The target is Delta(5)-3-ketosteroid isomerase from Actinomycetes.

Target sequence: MSAAATAPEQIRATAQSYVDALVAGDLEAVMALYADDATVEDPVGGGTVHEGAEAIRAFYSSVVALKIEAKVLETRVCGNDLLFNFEITTHFDGGSKATINVWDLMVHDAEGKVSSMRAYWTPENMS

Starting minibinder sequence: SEEEKQERIKETIRRELGKAAKDGDLDEAEKIIKKLEKKYKDEENAMYSLRKQKMPLEKAKKADDDEEASEEEKELKKALFELLVILFYGYSQ

In silico complex, binder last:
Amino acid sequence: MSAAATAPEQIRATAQSYVDALVAGDLEAVMALYADDATVEDPVGGGTVHEGAEAIRAFYSSVVALKIEAKVLETRVCGNDLLFNFEITTHFDGGSKATINVWDLMVHDAEGKVSSMRAYWTPENMS
Amino acid sequence: SEEEKQERIKETIRRELGKAAKDGDLDEAEKIIKKLEKKYKDEENAMYSLRKQKMPLEKAKKADDDEEASEEEKELKKALFELLVILFYGYSQ
Repeated sequence: MSAAATAPEQIRATAQSYVDALVAGDLEAVMALYADDATVEDPVGGGTVHEGAEAIRAFYSSVVALKIEAKVLETRVCGNDLLFNFEITTHFDGGSKATINVWDLMVHDAEGKVSSMRAYWTPENMS
Repeated sequence: SEEEKQERIKETIRRELGKAAKDGDLDEAEKIIKKLEKKYKDEENAMYSLRKQKMPLEKAKKADDDEEASEEEKELKKALFELLVILFYGYSQ
């Protein structure tokens, strides 16, 4: 049975899977969420759209190199879209840290993979 | 292609600005941003991203020059600047 319950729960689960993969530094787990031809814009309006698996991998290889904590705060699923809010904290050598509050919009394709990710944050959302 | 050009620009910014940000060399970072703004004045995406680095950089410079700022505050502002550079341009080895 390809019931609707499977798809909505899979879509909502992407938020925690994404955060867990980043915290674990698990680049392959991050990449497994994405369709091969997906796009990532992070942040939205930042001047770069990462298109396709190679570009997305290059972007996330930089992110997972960081020492990260993260927490999902809120999720909403509408159709194939997951909109979620999370905080991500990076720890630097010397003990300093920086936190970003981010909203991500993740559009899922028919196979349940993320085909489009747009991350909404600006420097004003950093602390 | 246009995509290849944008990637080369991003790589140049990562290489030059990423080192200064990682080293906490705020004066050098400012010089680099000004130089890159001149170099890429007709590149809308590069100009926009470079301008986004200015506020965190200015906050870090203010904290670094403030005799009343704690060492923790100075390090936090430098870390926020470095993180922004990494997220916009990628991690510099």

All structures and binding changes described here are computed predictions, not laboratory measurements.

The prediction for Leu83→Thr gives its effect on binding as unfavorable relative to the starting design, which remains the parent. Leu83, in the binder's helix 4, nestles among target Thr90, Ile100 and Met126. With threonine there, the binder cannot be placed reliably. A shorter, more polar side chain probably covers this largely nonpolar patch poorly.

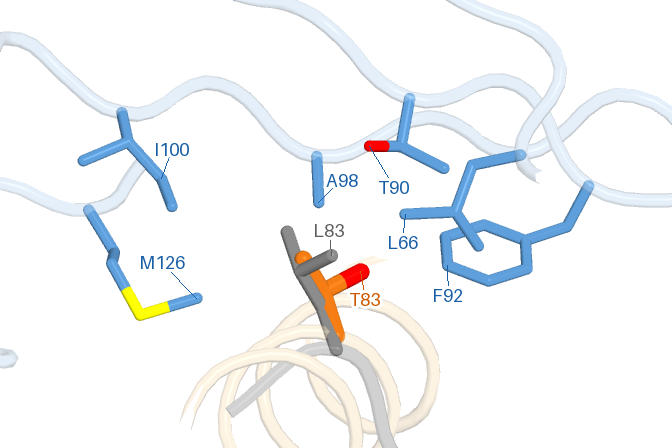
Leu83→Thr near target Thr90, Ile100 and Met126, with the old side chain gray, the new one orange and target residues blue. Here and below, any dashes link polar atoms that lie close in one sampled model; the text goes by what most predictions agree on, which may be fewer bonds.

For Tyr91→Ala, the computed binding verdict is neutral, and the parent stays. Tyr91, in the loop after helix 4, lies against target Ser62, Ala65 and Leu66 and makes a backbone hydrogen bond to Ser62. Alanine keeps the bond but gives up the packing, suggesting that the ring contributes little.

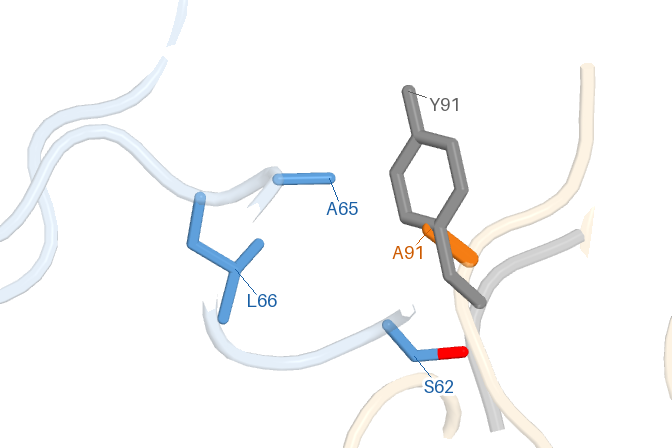
Tyr91→Ala beside target Ser62, Ala65 and Leu66.

If Leu83→Lys is made, the parent is expected to remain the better binder. Leucine's fit against target Thr90, Ile100 and Met126 gives way to an uncertain binding arrangement. Lysine has the length that threonine lacks but ends in a charge, so both results point to a preference for hydrocarbon here.

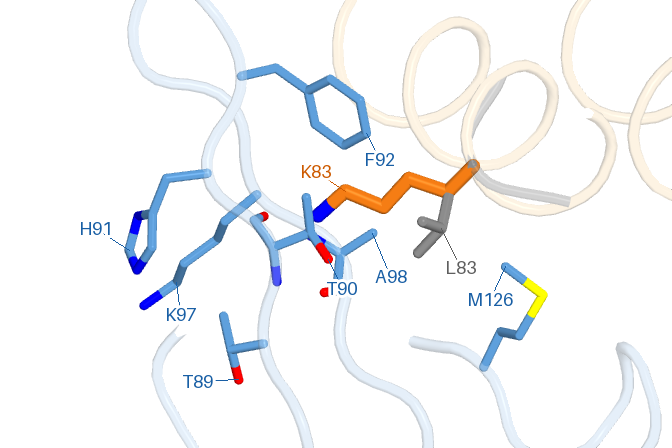
Leu83→Lys laid onto the parent's pose, near target Thr90, Phe92, Ala98 and Met126.

Under Glu82→Asp, predicted affinity goes down, so glutamate is retained. This helix 4 residue rests against target Phe92, whereas the variant yields no dependable model of the complex. Aspartate keeps the charge but is one methylene shorter, so reach toward the aromatic ring may be what matters.

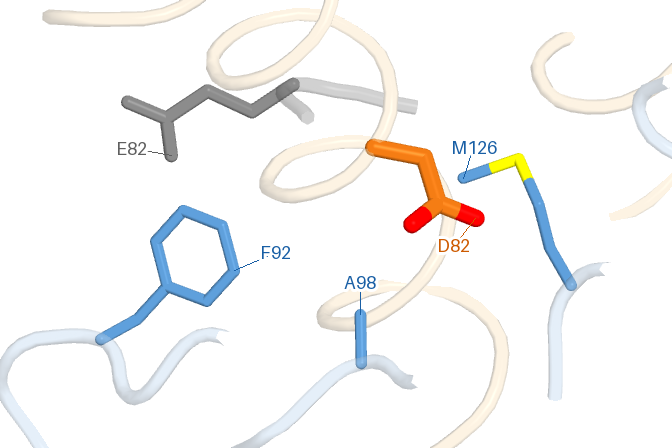
Glu82→Asp laid onto the parent's pose, near target Phe92, Ala98 and Met126.

Carrying Tyr48→Lys, the binder is predicted to bind more readily, and it becomes the parent. The contact made by this helix 3 position moves from target Gly45 to Gly47 in the same loop. A flexible lysine may follow this run of glycines more comfortably than a bulky ring, although the contacts alone do not establish the cause.

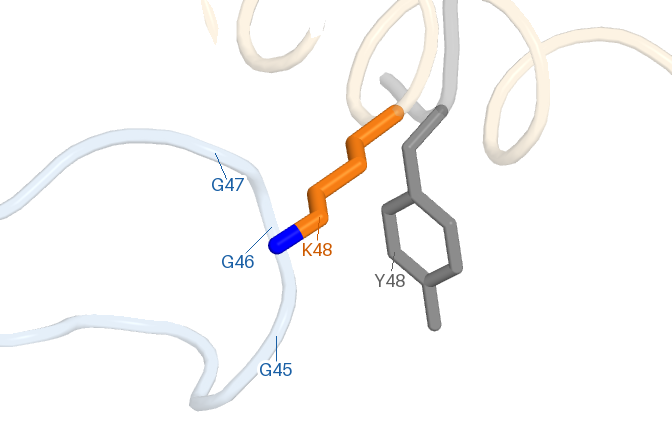
Tyr48→Lys beside target Gly45, Gly46 and Gly47.

The modelled effect of Glu68→Asp on binding is essentially null, and the mutation is dropped. Neither residue at this binder loop position engages the target consistently. Elsewhere, binder Glu3 approaches the like charge of target Glu51, binder Tyr91 gains contact with target Ala65, and binder Lys48 leaves target Gly47, all without evident net effect.

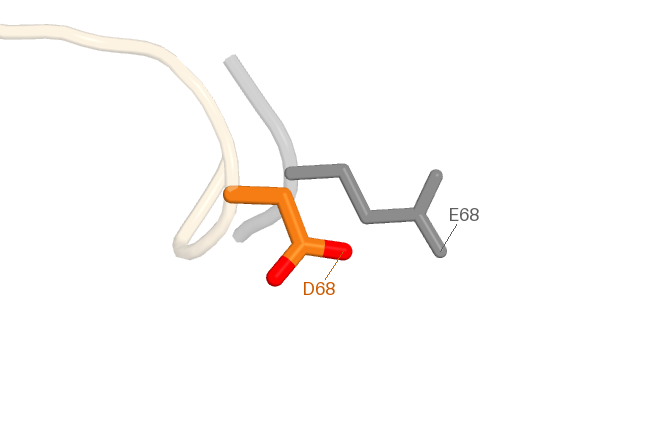
Glu68→Asp, with no target residue close enough to be drawn.

Turning to Asn45→Gln, the predicted binding verdict is neutral, leaving the parent in place. Asn45 in helix 3 leans on target Gly47, which the longer glutamine only grazes. Close contact from this amide appears dispensable.

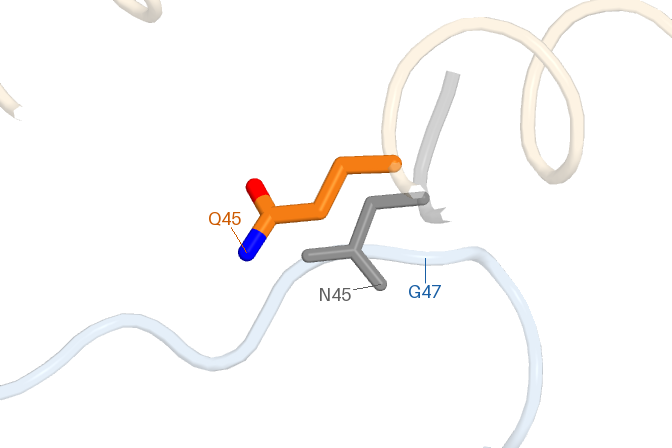
Asn45→Gln beside target Gly47.

If Ile86→Tyr goes ahead, the parent is predicted to be the better binder by far, so isoleucine stays. Ile86 in helix 4 meets target Leu66, a pairing of two aliphatic side chains. The tyrosine variant has no well-defined placement, perhaps because its large, hydroxyl-tipped ring cannot fit the same space.

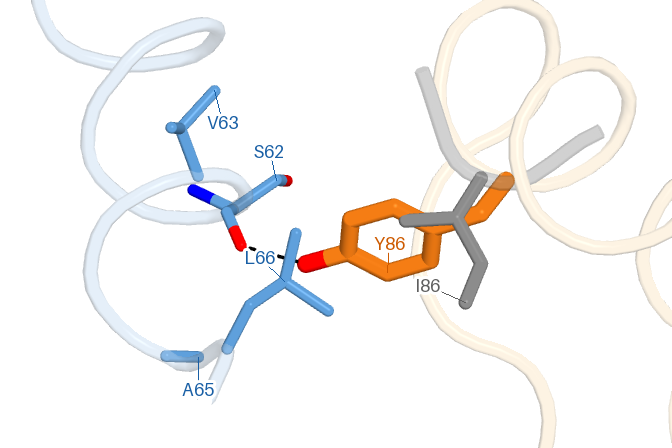
Ile86→Tyr near target Ser62, Val63, Ala65 and Leu66.

Under Ile86→Met, computed affinity falls steeply, and the parent is kept. No trustworthy arrangement replaces the one in which isoleucine meets target Leu66. Since methionine is also nonpolar, hydrophobicity alone seems insufficient. Both it and tyrosine lack isoleucine's compact, β-branched shape, which may be what this site requires.

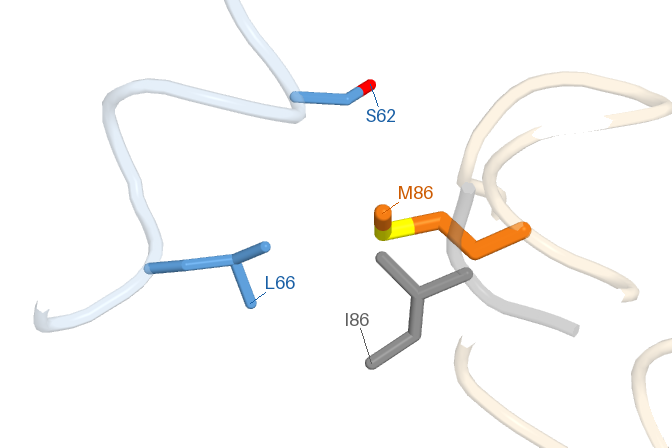
Ile86→Met near target Ser62 and Leu66.

With Lys52→Phe, the binder is expected to bind far more readily, and this variant takes over as parent. Lys52 in helix 3 only skims target Gly45 and Pro123, while phenylalanine settles against target Pro43, Gly45, Gly46 and Pro123, bridging two loops. Proline rings and exposed glycine backbone are good partners for an aromatic face, which plausibly explains the gain.

Nearby, binder Ser49 acquires a backbone-to-backbone hydrogen bond with target Gly46. Binder Leu84 loses contact with target Pro123, and binder Tyr91 gains contact with target Ala65 while giving up its backbone bond to target Ser62.

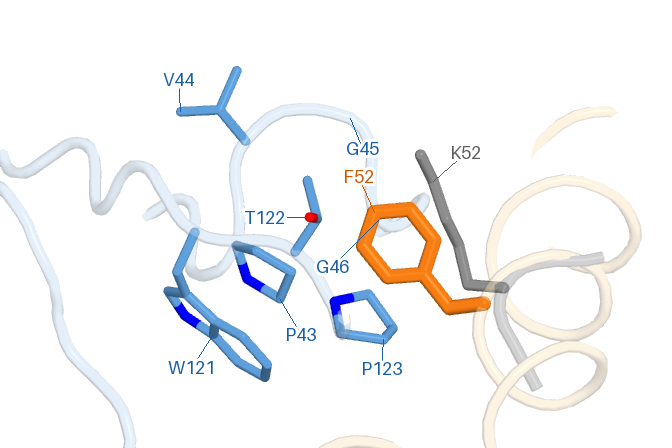
Lys52→Phe among target Pro43, Gly45, Gly46, Trp121 and Pro123.

The prediction for Lys59→Arg shows no appreciable effect on binding, so lysine remains. At this step Lys59 in helix 3 has no persistent partner, and arginine merely brushes target Pro123 and Glu124. Bringing a positive group near that glutamate is apparently not enough to help.

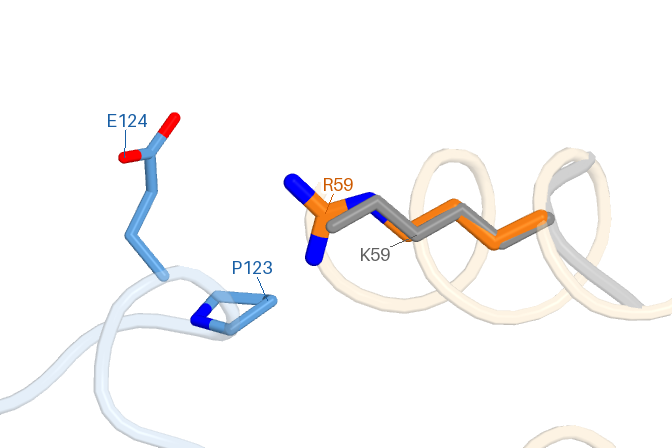
Lys59→Arg near target Pro123 and Glu124.

For Gly90→Gln, the modelled binding verdict is strongly unfavorable, and the parent stands. Gly90, in the loop after helix 4, lightly touches target Ser62. Glutamine forms a hydrogen bond to the backbone of target Gly46, but the binder shifts position and its Tyr91 loses target Ala65. Glycine's small size or backbone freedom may permit a fit worth more than the added bond.

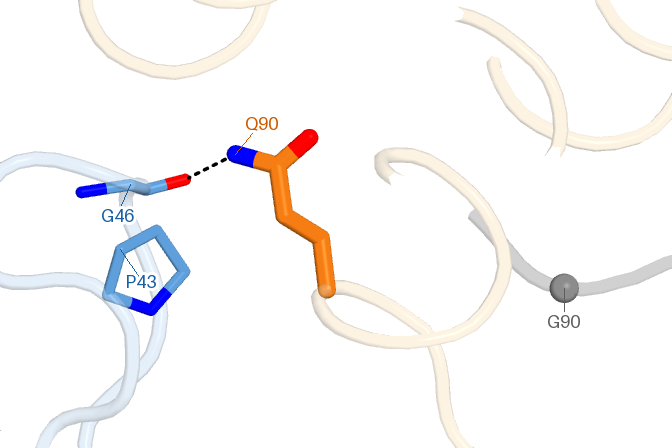
Gly90→Gln near target Pro43 and Gly46, with the parent laid onto the variant's pose.

If Tyr91→Val is made, the parent is roughly matched in predicted binding and is retained. Valine keeps tyrosine's contact with target Ser62 and restores the backbone hydrogen bond to it, but does not reach target Ala65 or Leu66. As with alanine, the ring seems optional.

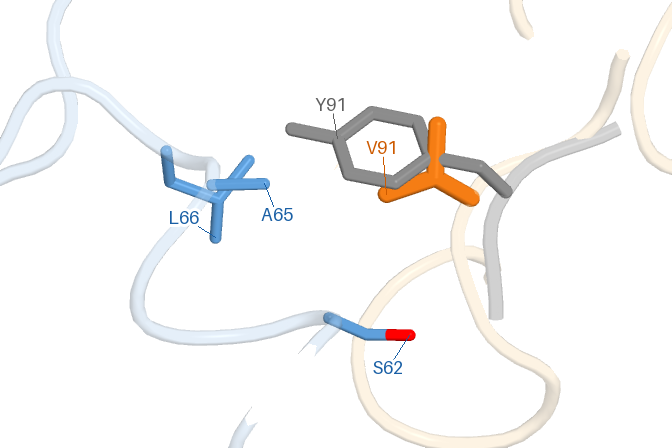
Tyr91→Val beside target Ser62, Ala65 and Leu66.

Under Pro56→Gly, predicted affinity goes up, and the mutation is carried forward. Pro56 in helix 3 presses against target Pro123, which glycine hardly reaches. However, binder Phe52 now also meets target Thr122, and binder Lys59 hydrogen-bonds to the backbone of target Pro123 and Met126. Removing a rigid proline from the helix may let these neighbors settle against the target loop.

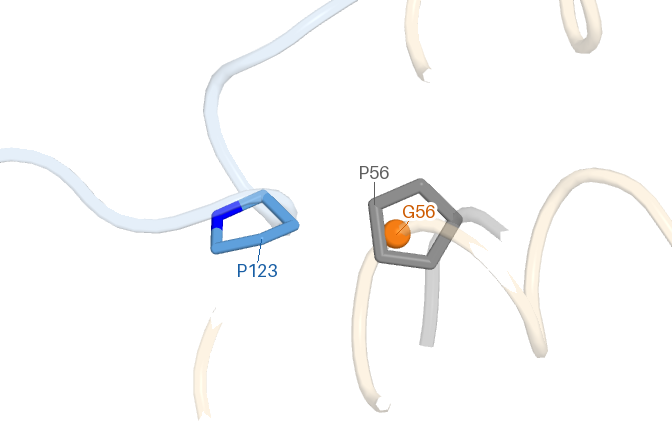
Pro56→Gly beside target Pro123.

Bearing Lys10→His, the binder is computed to bind much as before, and the parent is unchanged. Lys10 in helix 1 lies against target Thr48 and hydrogen-bonds to it, whereas histidine makes no lasting contact. The lost bond may be worth little because water can satisfy both partners.

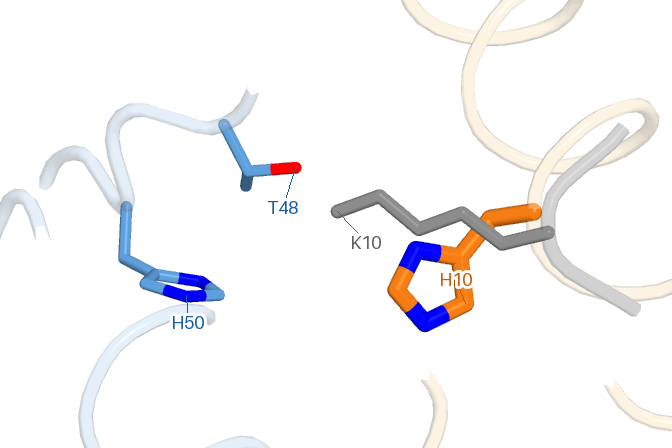
Lys10→His near target Thr48 and His50.

The computed effect of Leu80→Ala on binding is favorable, making this variant the parent. Leu80 in helix 4 contacts target Ala98, Met126 and Ser127, of which alanine retains only Met126. Along the same helix, Leu76 exchanges target Ser127 for Lys97, Leu83 gains target Ala98, and Ile86 gains target Phe92. Trimming one side chain probably allows the rest of the helix to seat better.

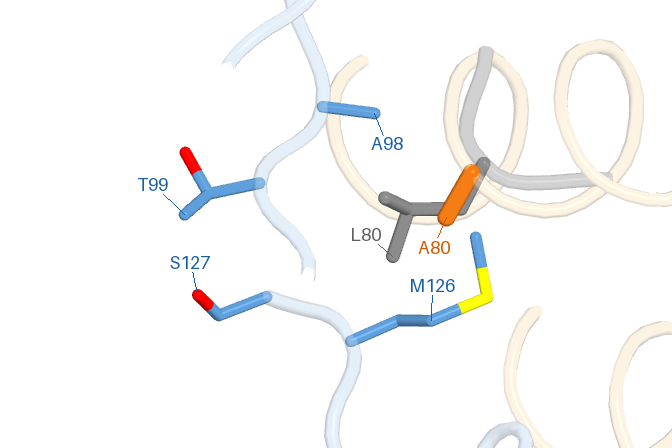
Leu80→Ala near target Ala98, Thr99, Met126 and Ser127.

With Lys59→Arg applied to the current parent, the predicted binding verdict is neutral, and lysine is kept. Lys59 now bonds to the backbone of target Pro123 and Met126. Arginine preserves the bond and packing at Pro123 but loses the other bond, and binder Leu84 also parts from target Met126. The contacts do not explain why these losses cost so little.

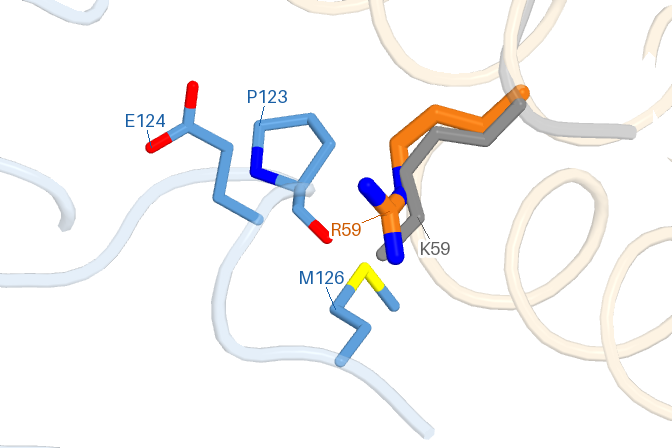
Lys59→Arg near target Pro123, Glu124 and Met126.

If Asn45→Ala goes ahead, the variant is expected to match the parent as a binder, and it is not adopted. Alanine sits against target Gly47 as asparagine does. Together with the glutamine result, this suggests that the helix 3 position needs no particular amide geometry.

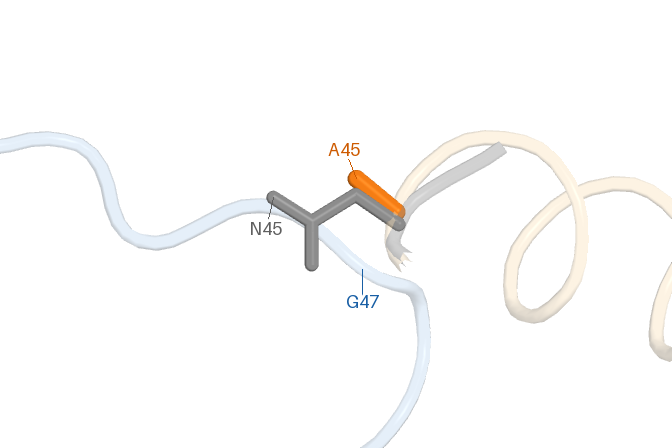
Asn45→Ala beside target Gly47.

The best design in the series is Tyr48→Lys + Lys52→Phe + Pro56→Gly + Leu80→Ala. Its interface is modelled with confidence, and its predicted binding is far better than that of the starting design.

Final sequence: SEEEKQERIKETIRRELGKAAKDGDLDEAEKIIKKLEKKYKDEENAMKSLRFQKMGLEKAKKADDDEEASEEEKELKKAAFELLVILFYGYSQ

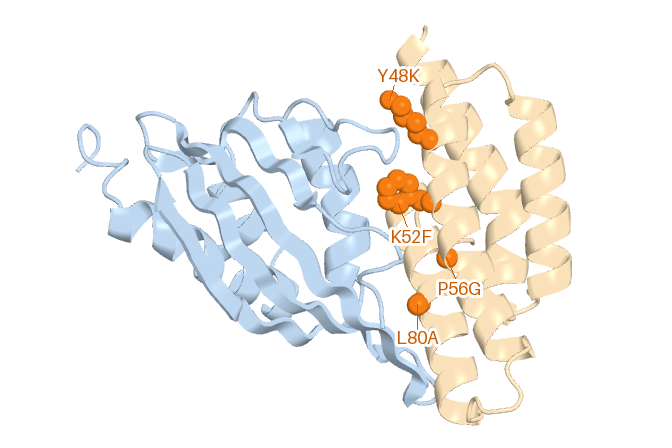
The final complex, with the target pale blue, the binder pale orange and side chains that differ from the start as orange spheres.

Against this target, the predictions favor an interface carried by binder helices 3 and 4. Helix 3 does best with an aromatic phenylalanine at position 52, between the target's glycine-rich loop and its Pro123. Lysine is preferred to tyrosine at binder position 48, and glycine to proline at 56, with Ser49 and Lys59 supplying hydrogen bonds to the target backbone. On helix 4, the favored side chains are nonpolar leucine at 83, compact isoleucine at 86, glutamate at 82 and a small alanine at 80. Binder Leu84, Leu87 and Phe88 gather around target Trp121, though no step tests their importance.

The predictions argue against polar or charged replacements at binder position 83, a shortened acid at 82, tyrosine or methionine at 86, and glutamine in place of Gly90. Binder positions 10, 45, 59, 68 and 91 tolerate the substitutions tried, with little change in predicted binding.